# Refining a minibinder against a RecG C-terminal domain-containing protein

The target is an ATP-dependent DNA helicase RecG C-terminal domain-containing protein from Eubacteriales, or possibly one domain of it. Its site consists of helices and adjoining loops, which a 77-residue minibinder meets with two helices.

Target sequence: MAKVYTEEVDIERVKVDIKSGEVDIESTKVDIRNKLLSFSDTISEKTINHTVEIFSKCGKENCFGRTIVEEITGLKPSRASKLIKLLVDSEVIVPVTGHGKGKYRFQ

Starting binder sequence: QPVLSKKFLRDVGKEYKRRKRSVEENAERLKKKALKRGGGDREKKLKRIERRARSTIKQIKNLMKKKIIQELEKQLQ

Folding the sequences together gives this model.
Amino acid sequence: MAKVYTEEVDIERVKVDIKSGEVDIESTKVDIRNKLLSFSDTISEKTINHTVEIFSKCGKENCFGRTIVEEITGLKPSRASKLIKLLVDSEVIVPVTGHGKGKYRFQ
Amino acid sequence: QPVLSKKFLRDVGKEYKRRKRSVEENAERLKKKALKRGGGDREKKLKRIERRARSTIKQIKNLMKKKIIQELEKQLQ
Repeated sequence: MAKVYTEEVDIERVKVDIKSGEVDIESTKVDIRNKLLSFSDTISEKTINHTVEIFSKCGKENCFGRTIVEEITGLKPSRASKLIKLLVDSEVIVPVTGHGKGKYRFQ
Repeated sequence: QPVLSKKFLRDVGKEYKRRKRSVEENAERLKKKALKRGGGDREKKLKRIERRARSTIKQIKNLMKKKIIQELEKQLQ
């Protein structure tokens, strides 16, 4: 009896929370985590969370530079630069040409 | 009543298996590296790798559930 009610409530809550495009966003977050963890076993959960924060704000459509990374993550310039290098090296982001130096986007 | 197609269910299952296999293969590779390196923190590293793999697989399961819910909502419109 209680098991059935709990399952119905859980399903109803999930249906209410799902929006157009939300599944694509969650799929990309899983991909980001998998890419980073497969690139290095020493990458912290904090680094993964920072990357997800940047993706949540920028998506795949908007390019960004170090200043935006600093604003979103609260990282100081040298730490933000190191994060960007990690994300480029792991192929999570790519450089964008034609928009000035130091611009990137998610793949 | 909403009906999930055979093709849709097959595609969800295929994607789940693919994503889960990738996580498991990466975890096994990392565990082999930790065993070869050795050292005093070896057991801690092995537990961390396994824990993170389980967490990632849980995220994949949740993603598959959301895909199923999204498909059901699409059919109810």

All structures and binding effects here are computed, not measured. Each round mutates the running best, initially the starting binder, and mutations carry forward only when predicted binding improves.

## Round 1: Position 52

The binder's Arg52, on its second helix, forms a salt bridge with target Glu45, hydrogen-bonds to the target's Ile43 backbone and rests against its Leu37, but lies near the positive target Arg33. Glutamate in place of Arg52 gives a far worse predicted binder.

No reliable bound arrangement emerges, so new contacts are unknown. A negative charge beside target Glu45 plausibly turns attraction into repulsion.

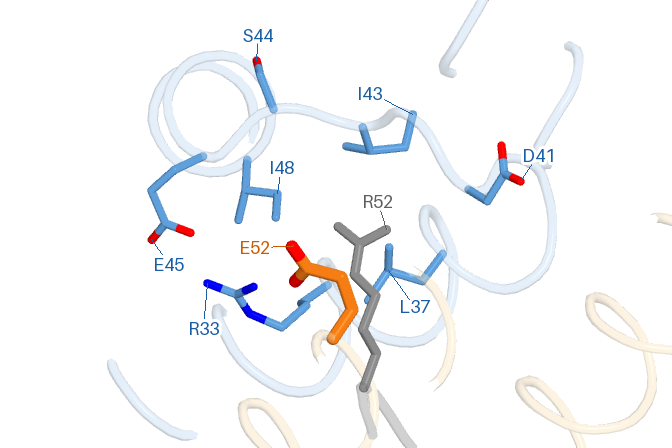
Glutamate (orange) in place of Arg52 (gray), with target residues including Arg33, Ile43 and Glu45 (blue). The close-ups each come from a single predicted structure, whose polar contacts are dashed; a bond that most other predictions lack is treated as absent in the text.

## Round 2: Position 30

On the binder's first helix, Leu30 only grazes target Leu37 and Asp41. Predicted binding, given glutamine in place of Leu30, rises.

Gln30 hydrogen-bonds to the backbone of target Ser38 and lies against target Asp41. Helix ends often expose backbone groups, which probably suits an amide here. Nearby, binder Asn26 gains a hydrogen bond to target Asn34, while binder Arg29 loses its bond to target Ser38. Gln30 is kept.

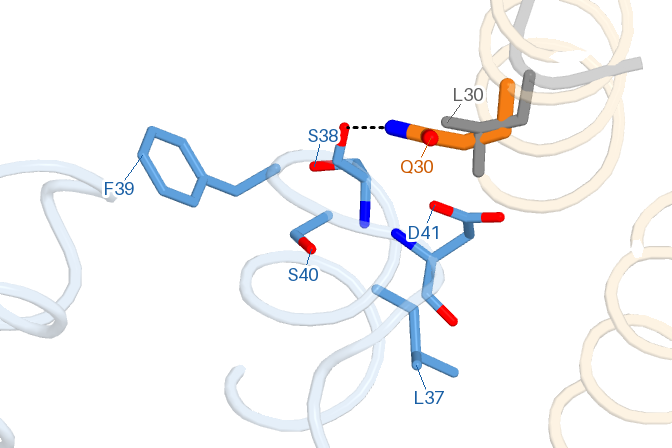
Glutamine in place of Leu30, with target Leu37 through Asp41.

## Round 3: Positions 22 and 72

Binder Ser22 hydrogen-bonds to target Asn34, while binder Leu72 has no lasting target contact. Carrying glutamine in place of Ser22 and aspartate in place of Leu72, the modelled complex appears less stable than the running best.

Gln22 hardly meets target Asn34, and Asp72 finds no partner. The lost hydrogen bond or aspartate's poor fit to helices could be responsible; the pairing leaves this open.

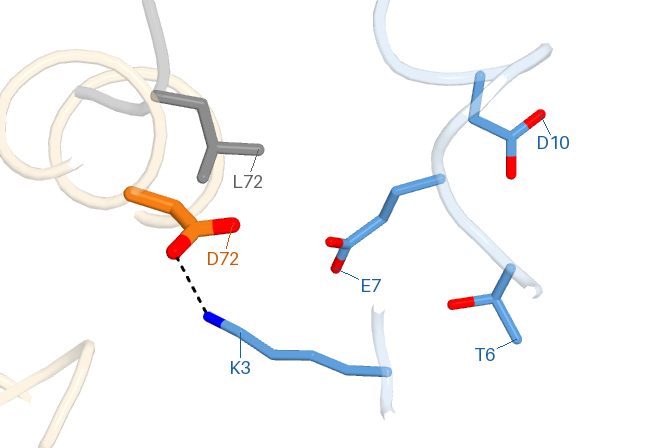
Aspartate in place of Leu72, with target Lys3, Thr6, Glu7 and Asp10.

## Round 4: Position 33

Binder Lys33 has no consistent target contact at this stage. With phenylalanine in place of Lys33, predicted binding gets worse.

The ring makes no consistent contact either. Neighbouring hydrogen bonds rearrange, and binder Asn26 loses its bond to target Asn34, suggesting an indirect cost.

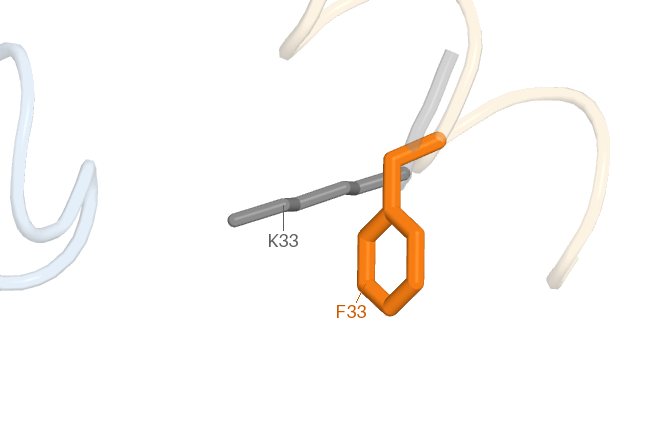
Phenylalanine in place of Lys33, old binder overlaid on the new pose, with no target residue near enough to draw.

## Round 5: Position 68

Binder Ile68 leans on target Tyr5. The variant with methionine in place of Ile68 is predicted to bind about as strongly as the running best.

That contact disappears, as does the one between binder Ile69 and target Ile18, so these probably contribute little here.

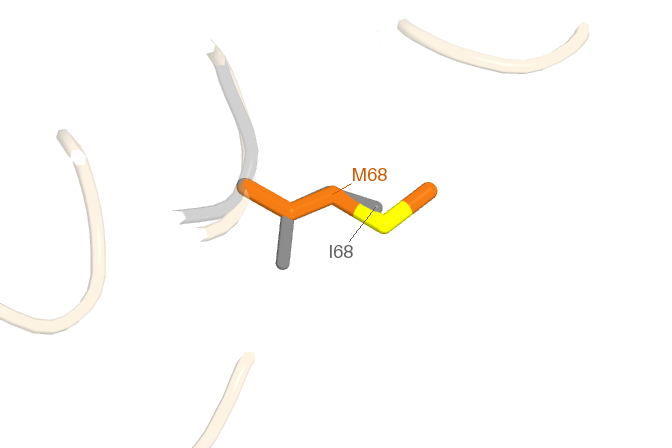
Methionine in place of Ile68, overlaid, with no target residue in drawing range.

## Round 6: Positions 52 and 73

Binder Arg52 retains its earlier partners and also bonds to the target's Asp41 backbone; binder Glu73 skims target Val14 and Ile18. Phenylalanine in place of Arg52 with tryptophan in place of Glu73: essentially no change in predicted binding.

Phe52 nestles among target Arg33, Leu37, Ile43 and Ile48, and Trp73 meets target Ile18. Nonpolar packing may offset arginine's lost polar bonds, though the two mutations' effects cannot be separated.

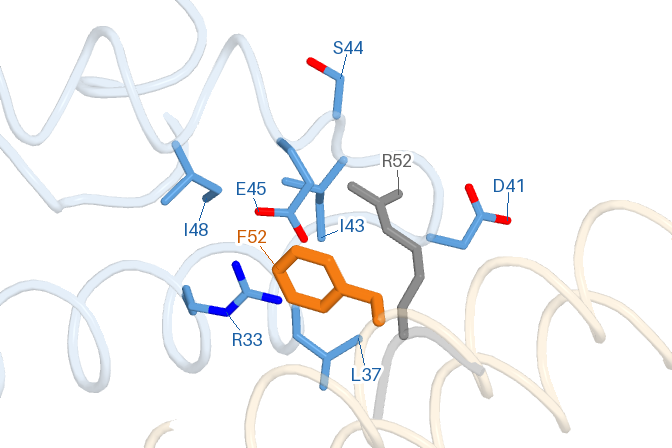
Phenylalanine in place of Arg52, with target residues including Arg33, Leu37, Ile43 and Ile48.

## Round 7: Position 19

Binder Arg19 hydrogen-bonds to target Ser27 and forms a salt bridge with target Asp31. Given tyrosine in place of Arg19, computed binding drops sharply.

Tyr19 hydrogen-bonds to both partners and touches target Val30, but a neutral side chain cannot make the salt bridge. The charge therefore seems to supply something hydrogen bonds alone do not.

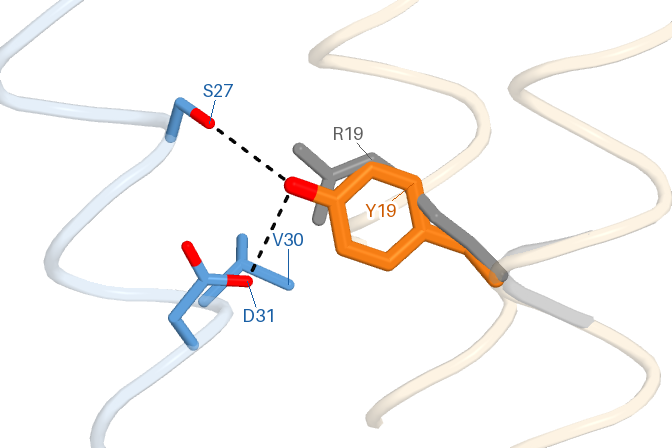
Tyrosine in place of Arg19, overlaid, with target Ser27, Val30 and Asp31.

## Round 8: Position 52

Binder Arg52 still pairs with target Glu45 and the nearby loop backbone, close to target Arg33. Carrying isoleucine in place of Arg52, the modelled complex appears more stable than the running best.

Ile52 fits against target Ile43, Ser44, Glu45 and Ile48. Binder Val23 gains contact with target Asn34, and binder Asn26 and Gln30 with target Leu37. A compact nonpolar residue probably works because it packs while avoiding both arginine's repulsion from target Arg33 and glutamate's from target Glu45. Bulkier phenylalanine may fit less well, but it is not tested alone. Ile52 joins Gln30.

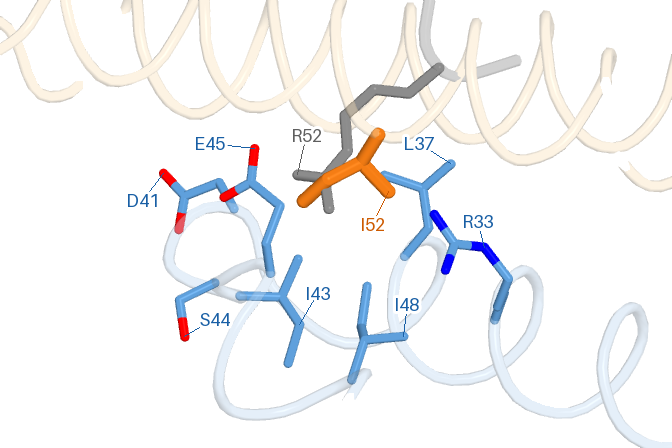
Isoleucine in place of Arg52, with target residues including Ile43, Ser44, Glu45 and Ile48.

## Round 9: Position 70

Binder Gln70 sits against target Val23. With histidine in place of Gln70, predicted binding stays about where it was.

His70 keeps that contact and adds target Lys19 and Ser20. Touching more residues need not bring a gain.

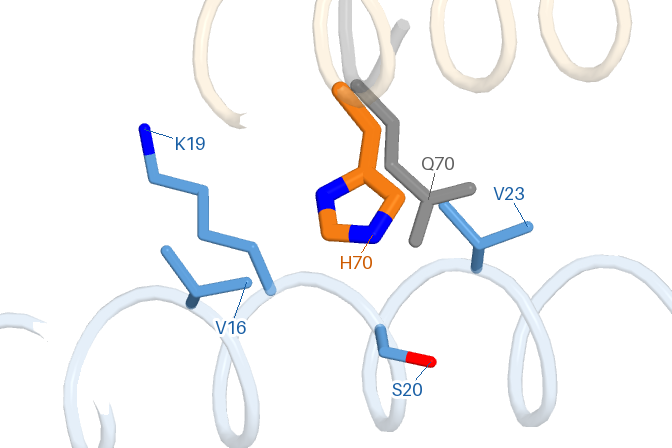
Histidine in place of Gln70, with target Val16, Lys19, Ser20 and Val23.

## Round 10: Position 35

Binder Leu35 has no regular partner on the target. The variant with isoleucine in place of Leu35 is expected to bind about as strongly as the running best.

Ile35 has none either, consistent with a conservative swap outside the interface.

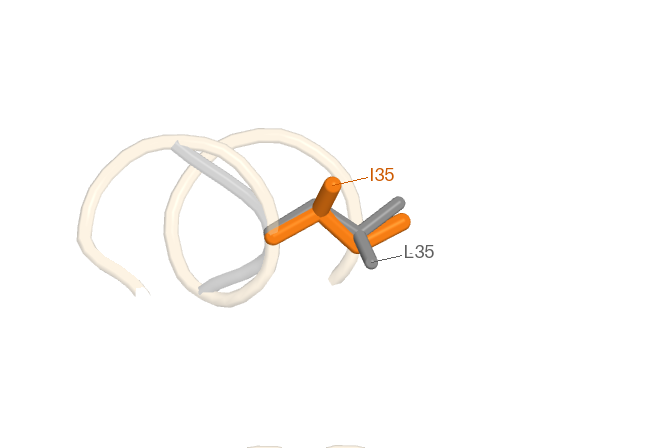
Isoleucine in place of Leu35, overlaid, with no target residue close enough to show.

## Round 11: Position 63

Binder Leu63 lies across target Val23, Glu26 and Ser27. Glutamine in place of Leu63: a far worse predicted binder.

Gln63 hydrogen-bonds to the target's Glu26 backbone and touches its Ser27, and the binder docks differently. Leucine's nonpolar bulk likely helps seat the helix. The same substitution that helps at binder position 30 thus hurts in different surroundings.

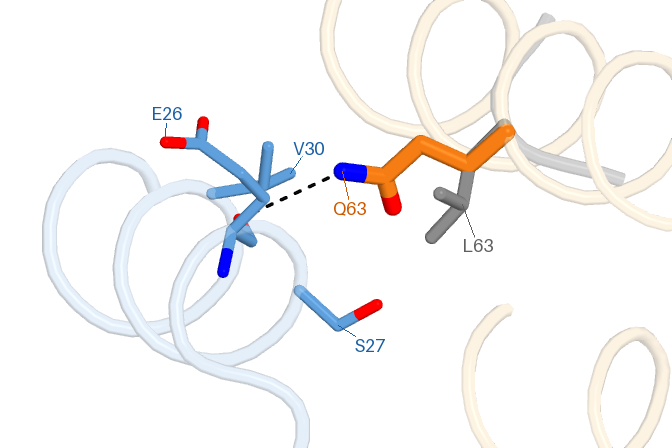
Glutamine in place of Leu63, overlaid, with target Glu26, Ser27 and Val30.

## Round 12: Position 73

Binder Glu73 now lacks any persistent target contact. Predicted binding, given leucine in place of Glu73, stays roughly level.

Leu73 merely brushes target Lys15, probably too lightly to matter. The salt bridge from binder Arg51 to target Glu45 is lost without evident net cost.

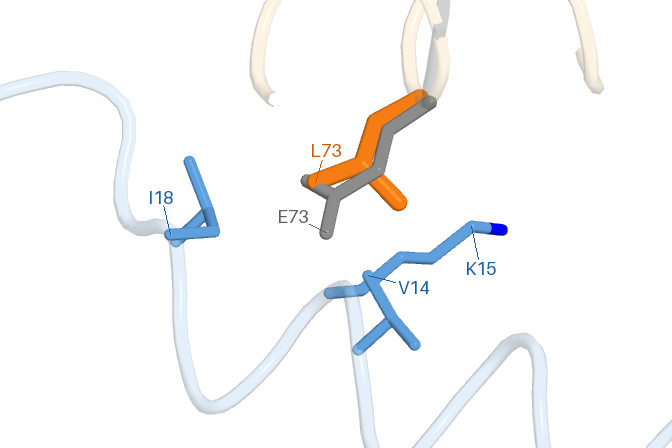
Leucine in place of Glu73, overlaid, with target Val14, Lys15 and Ile18.

## Round 13: Positions 30 and 48

Binder Gln30 hydrogen-bonds to the target backbone at Leu37, Ser38 and Asp41. Binder Arg48 bonds to the target's Ile43 backbone and touches its Ser44 and Glu45. With isoleucine in place of Gln30 and phenylalanine in place of Arg48, computed binding gets worse.

Ile30 rests on target Ser38, and Phe48 on target Ser40, Ser44 and Glu45. Neither side chain can replace the backbone hydrogen bonds, and binder Lys45 loses its salt bridge with target Asp41. Losing this polar network is the likely cause, though neither mutation can be singled out.

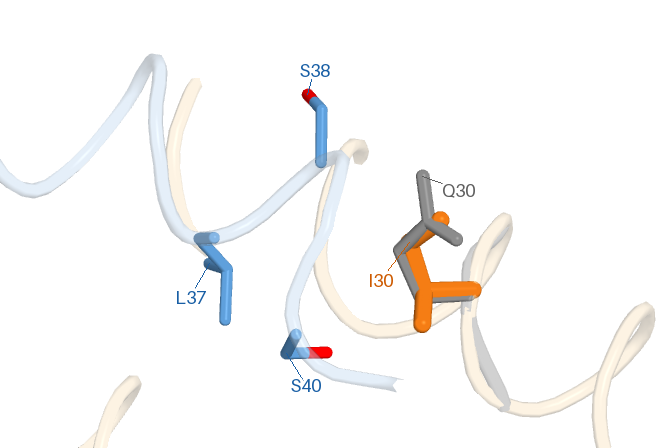
Isoleucine in place of Gln30, overlaid, with target Leu37, Ser38 and Ser40.

## Round 14: Positions 56 and 73

Binder Thr56 hydrogen-bonds to target Arg33, while binder Glu73 remains unengaged. The variant with isoleucine in place of Thr56 and glutamine in place of Glu73 is predicted to bind more strongly than the running best.

Ile56 presses against target Arg33 and Leu37. Gln73 hydrogen-bonds to the target backbone at Val16 and Ile18, and binder Gln59 gains contact with target Val30. Added nonpolar packing, the amide's hold on the loop, or both may explain the gain. Both mutations are kept.

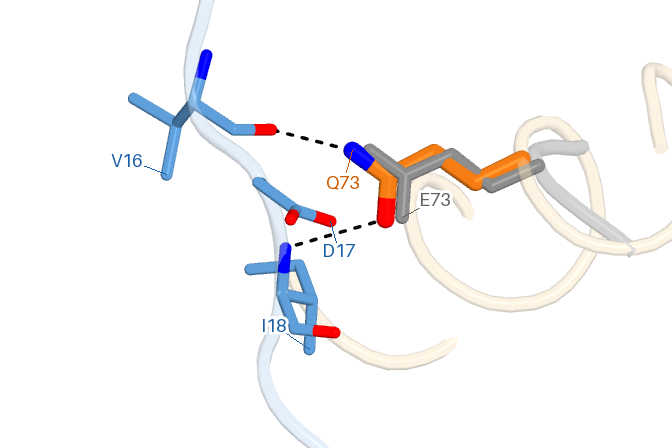
Glutamine in place of Glu73, overlaid, with target Val16, Asp17 and Ile18.

## Round 15: Position 66

Binder Lys66 forms a salt bridge with target Glu22 and touches target Glu26. Carrying arginine in place of Lys66, the modelled complex appears about as stable as the running best.

Arg66 preserves both interactions, so either positive residue seems to serve, although binder Gln73 loses its bond to target Ile18.

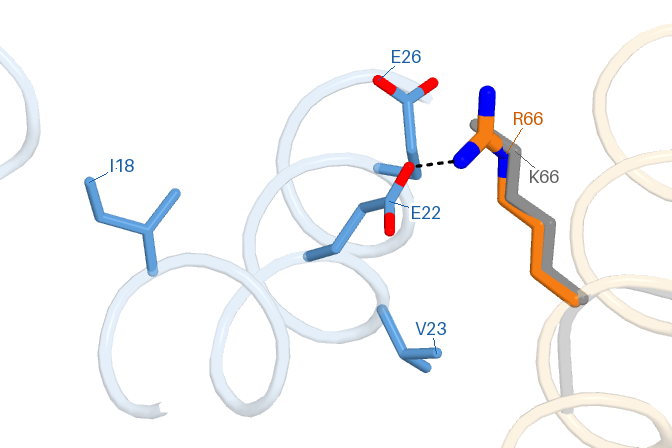
Arginine in place of Lys66, with target Ile18, Glu22, Val23 and Glu26.

## Round 16: Position 61

Binder Lys61 makes no sustained target contact. Glycine in place of Lys61: no appreciable change in predicted binding.

Gly61 makes none either. Glycine tends to destabilize helices, but no penalty shows here.

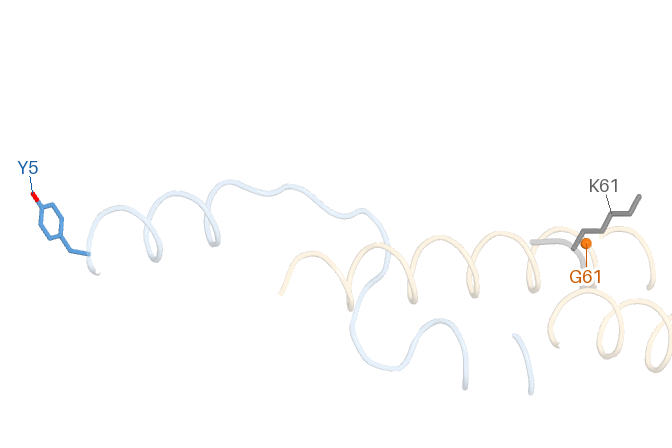
Glycine in place of Lys61, with target Tyr5.

## Round 17: Position 67

Binder Lys67 rests on target Val23. Given glutamine in place of Lys67, computed binding stays about level.

Gln67 keeps the contact, which probably depends on the side chain's carbons more than its charge.

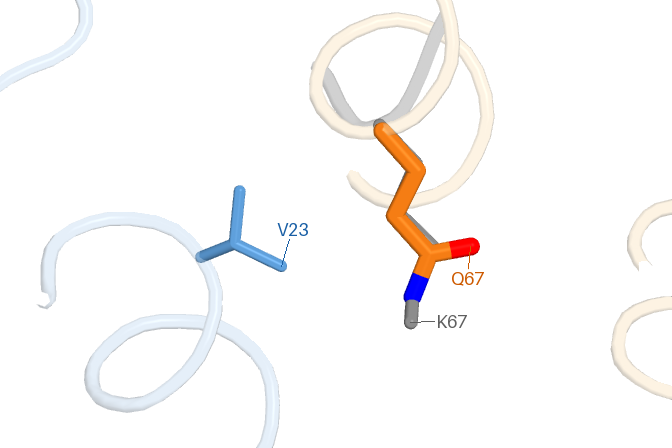
Glutamine in place of Lys67, with target Val23.

## Round 18: Position 61

The running best still has Lys61, without a regular target partner. Carrying serine in place of Lys61, the modelled complex appears about as stable as the running best.

Ser61 also stays unengaged. Together with the glycine result, this suggests a tolerant position.

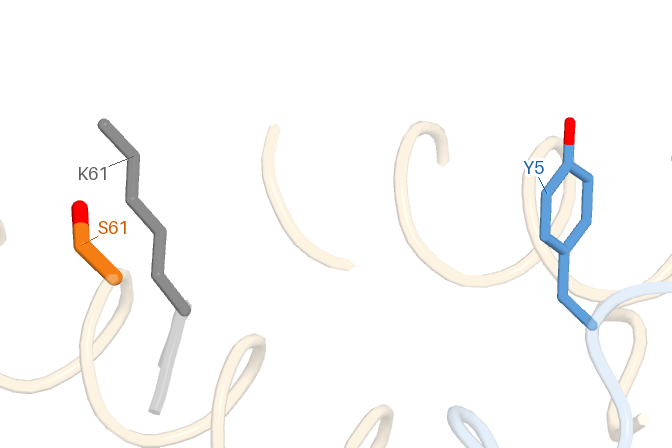
Serine in place of Lys61, with target Tyr5.

## The resulting design

The overall best comes from round 14, and its predicted binding is far better than the starting binder's. It carries glutamine in place of Leu30 and of Glu73, and isoleucine in place of Arg52 and of Thr56.

Final binder sequence: QPVLSKKFLRDVGKEYKRRKRSVEENAERQKKKALKRGGGDREKKLKRIERIARSIIKQIKNLMKKKIIQELQKQLQ

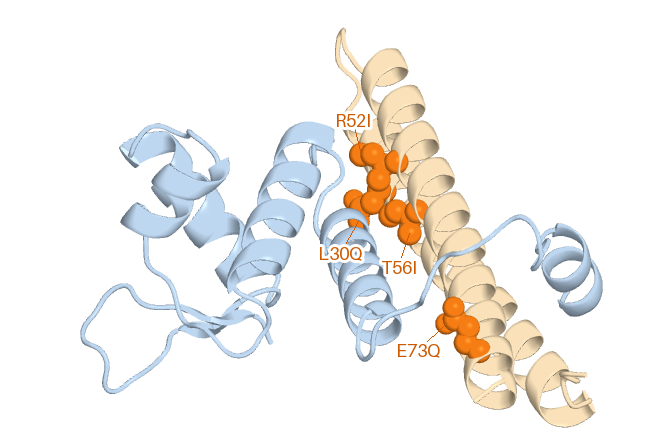
The final complex, with the target pale blue, the binder pale orange and the mutated side chains as orange spheres.

## What this target wants from a binder

The predictions favor keeping binder Arg19, a positive charge facing target Asp31, and binder Leu63, a nonpolar side chain against target Val23, Glu26 and Ser27. They also favor an amide at binder position 30, bonding to the target backbone from Leu37 to Asp41, and a compact nonpolar residue at binder position 52, beside target Ile43 and Ile48. Binder Ile56 and Gln73 are favored as a pair, one for packing and the other for hydrogen bonds to a loop.

Binder positions 35, 61, 66, 67, 68 and 70 tolerate the substitutions tried. The predictions argue most strongly against glutamate at binder position 52, tyrosine at 19 and glutamine at 63. They also disfavor phenylalanine at 33, glutamine at 22 combined with aspartate at 72, and making 30 and 48 nonpolar together. Overall, they favor hydrogen-bonding side chains where the target exposes backbone, and nonpolar ones where it offers a surface to pack against.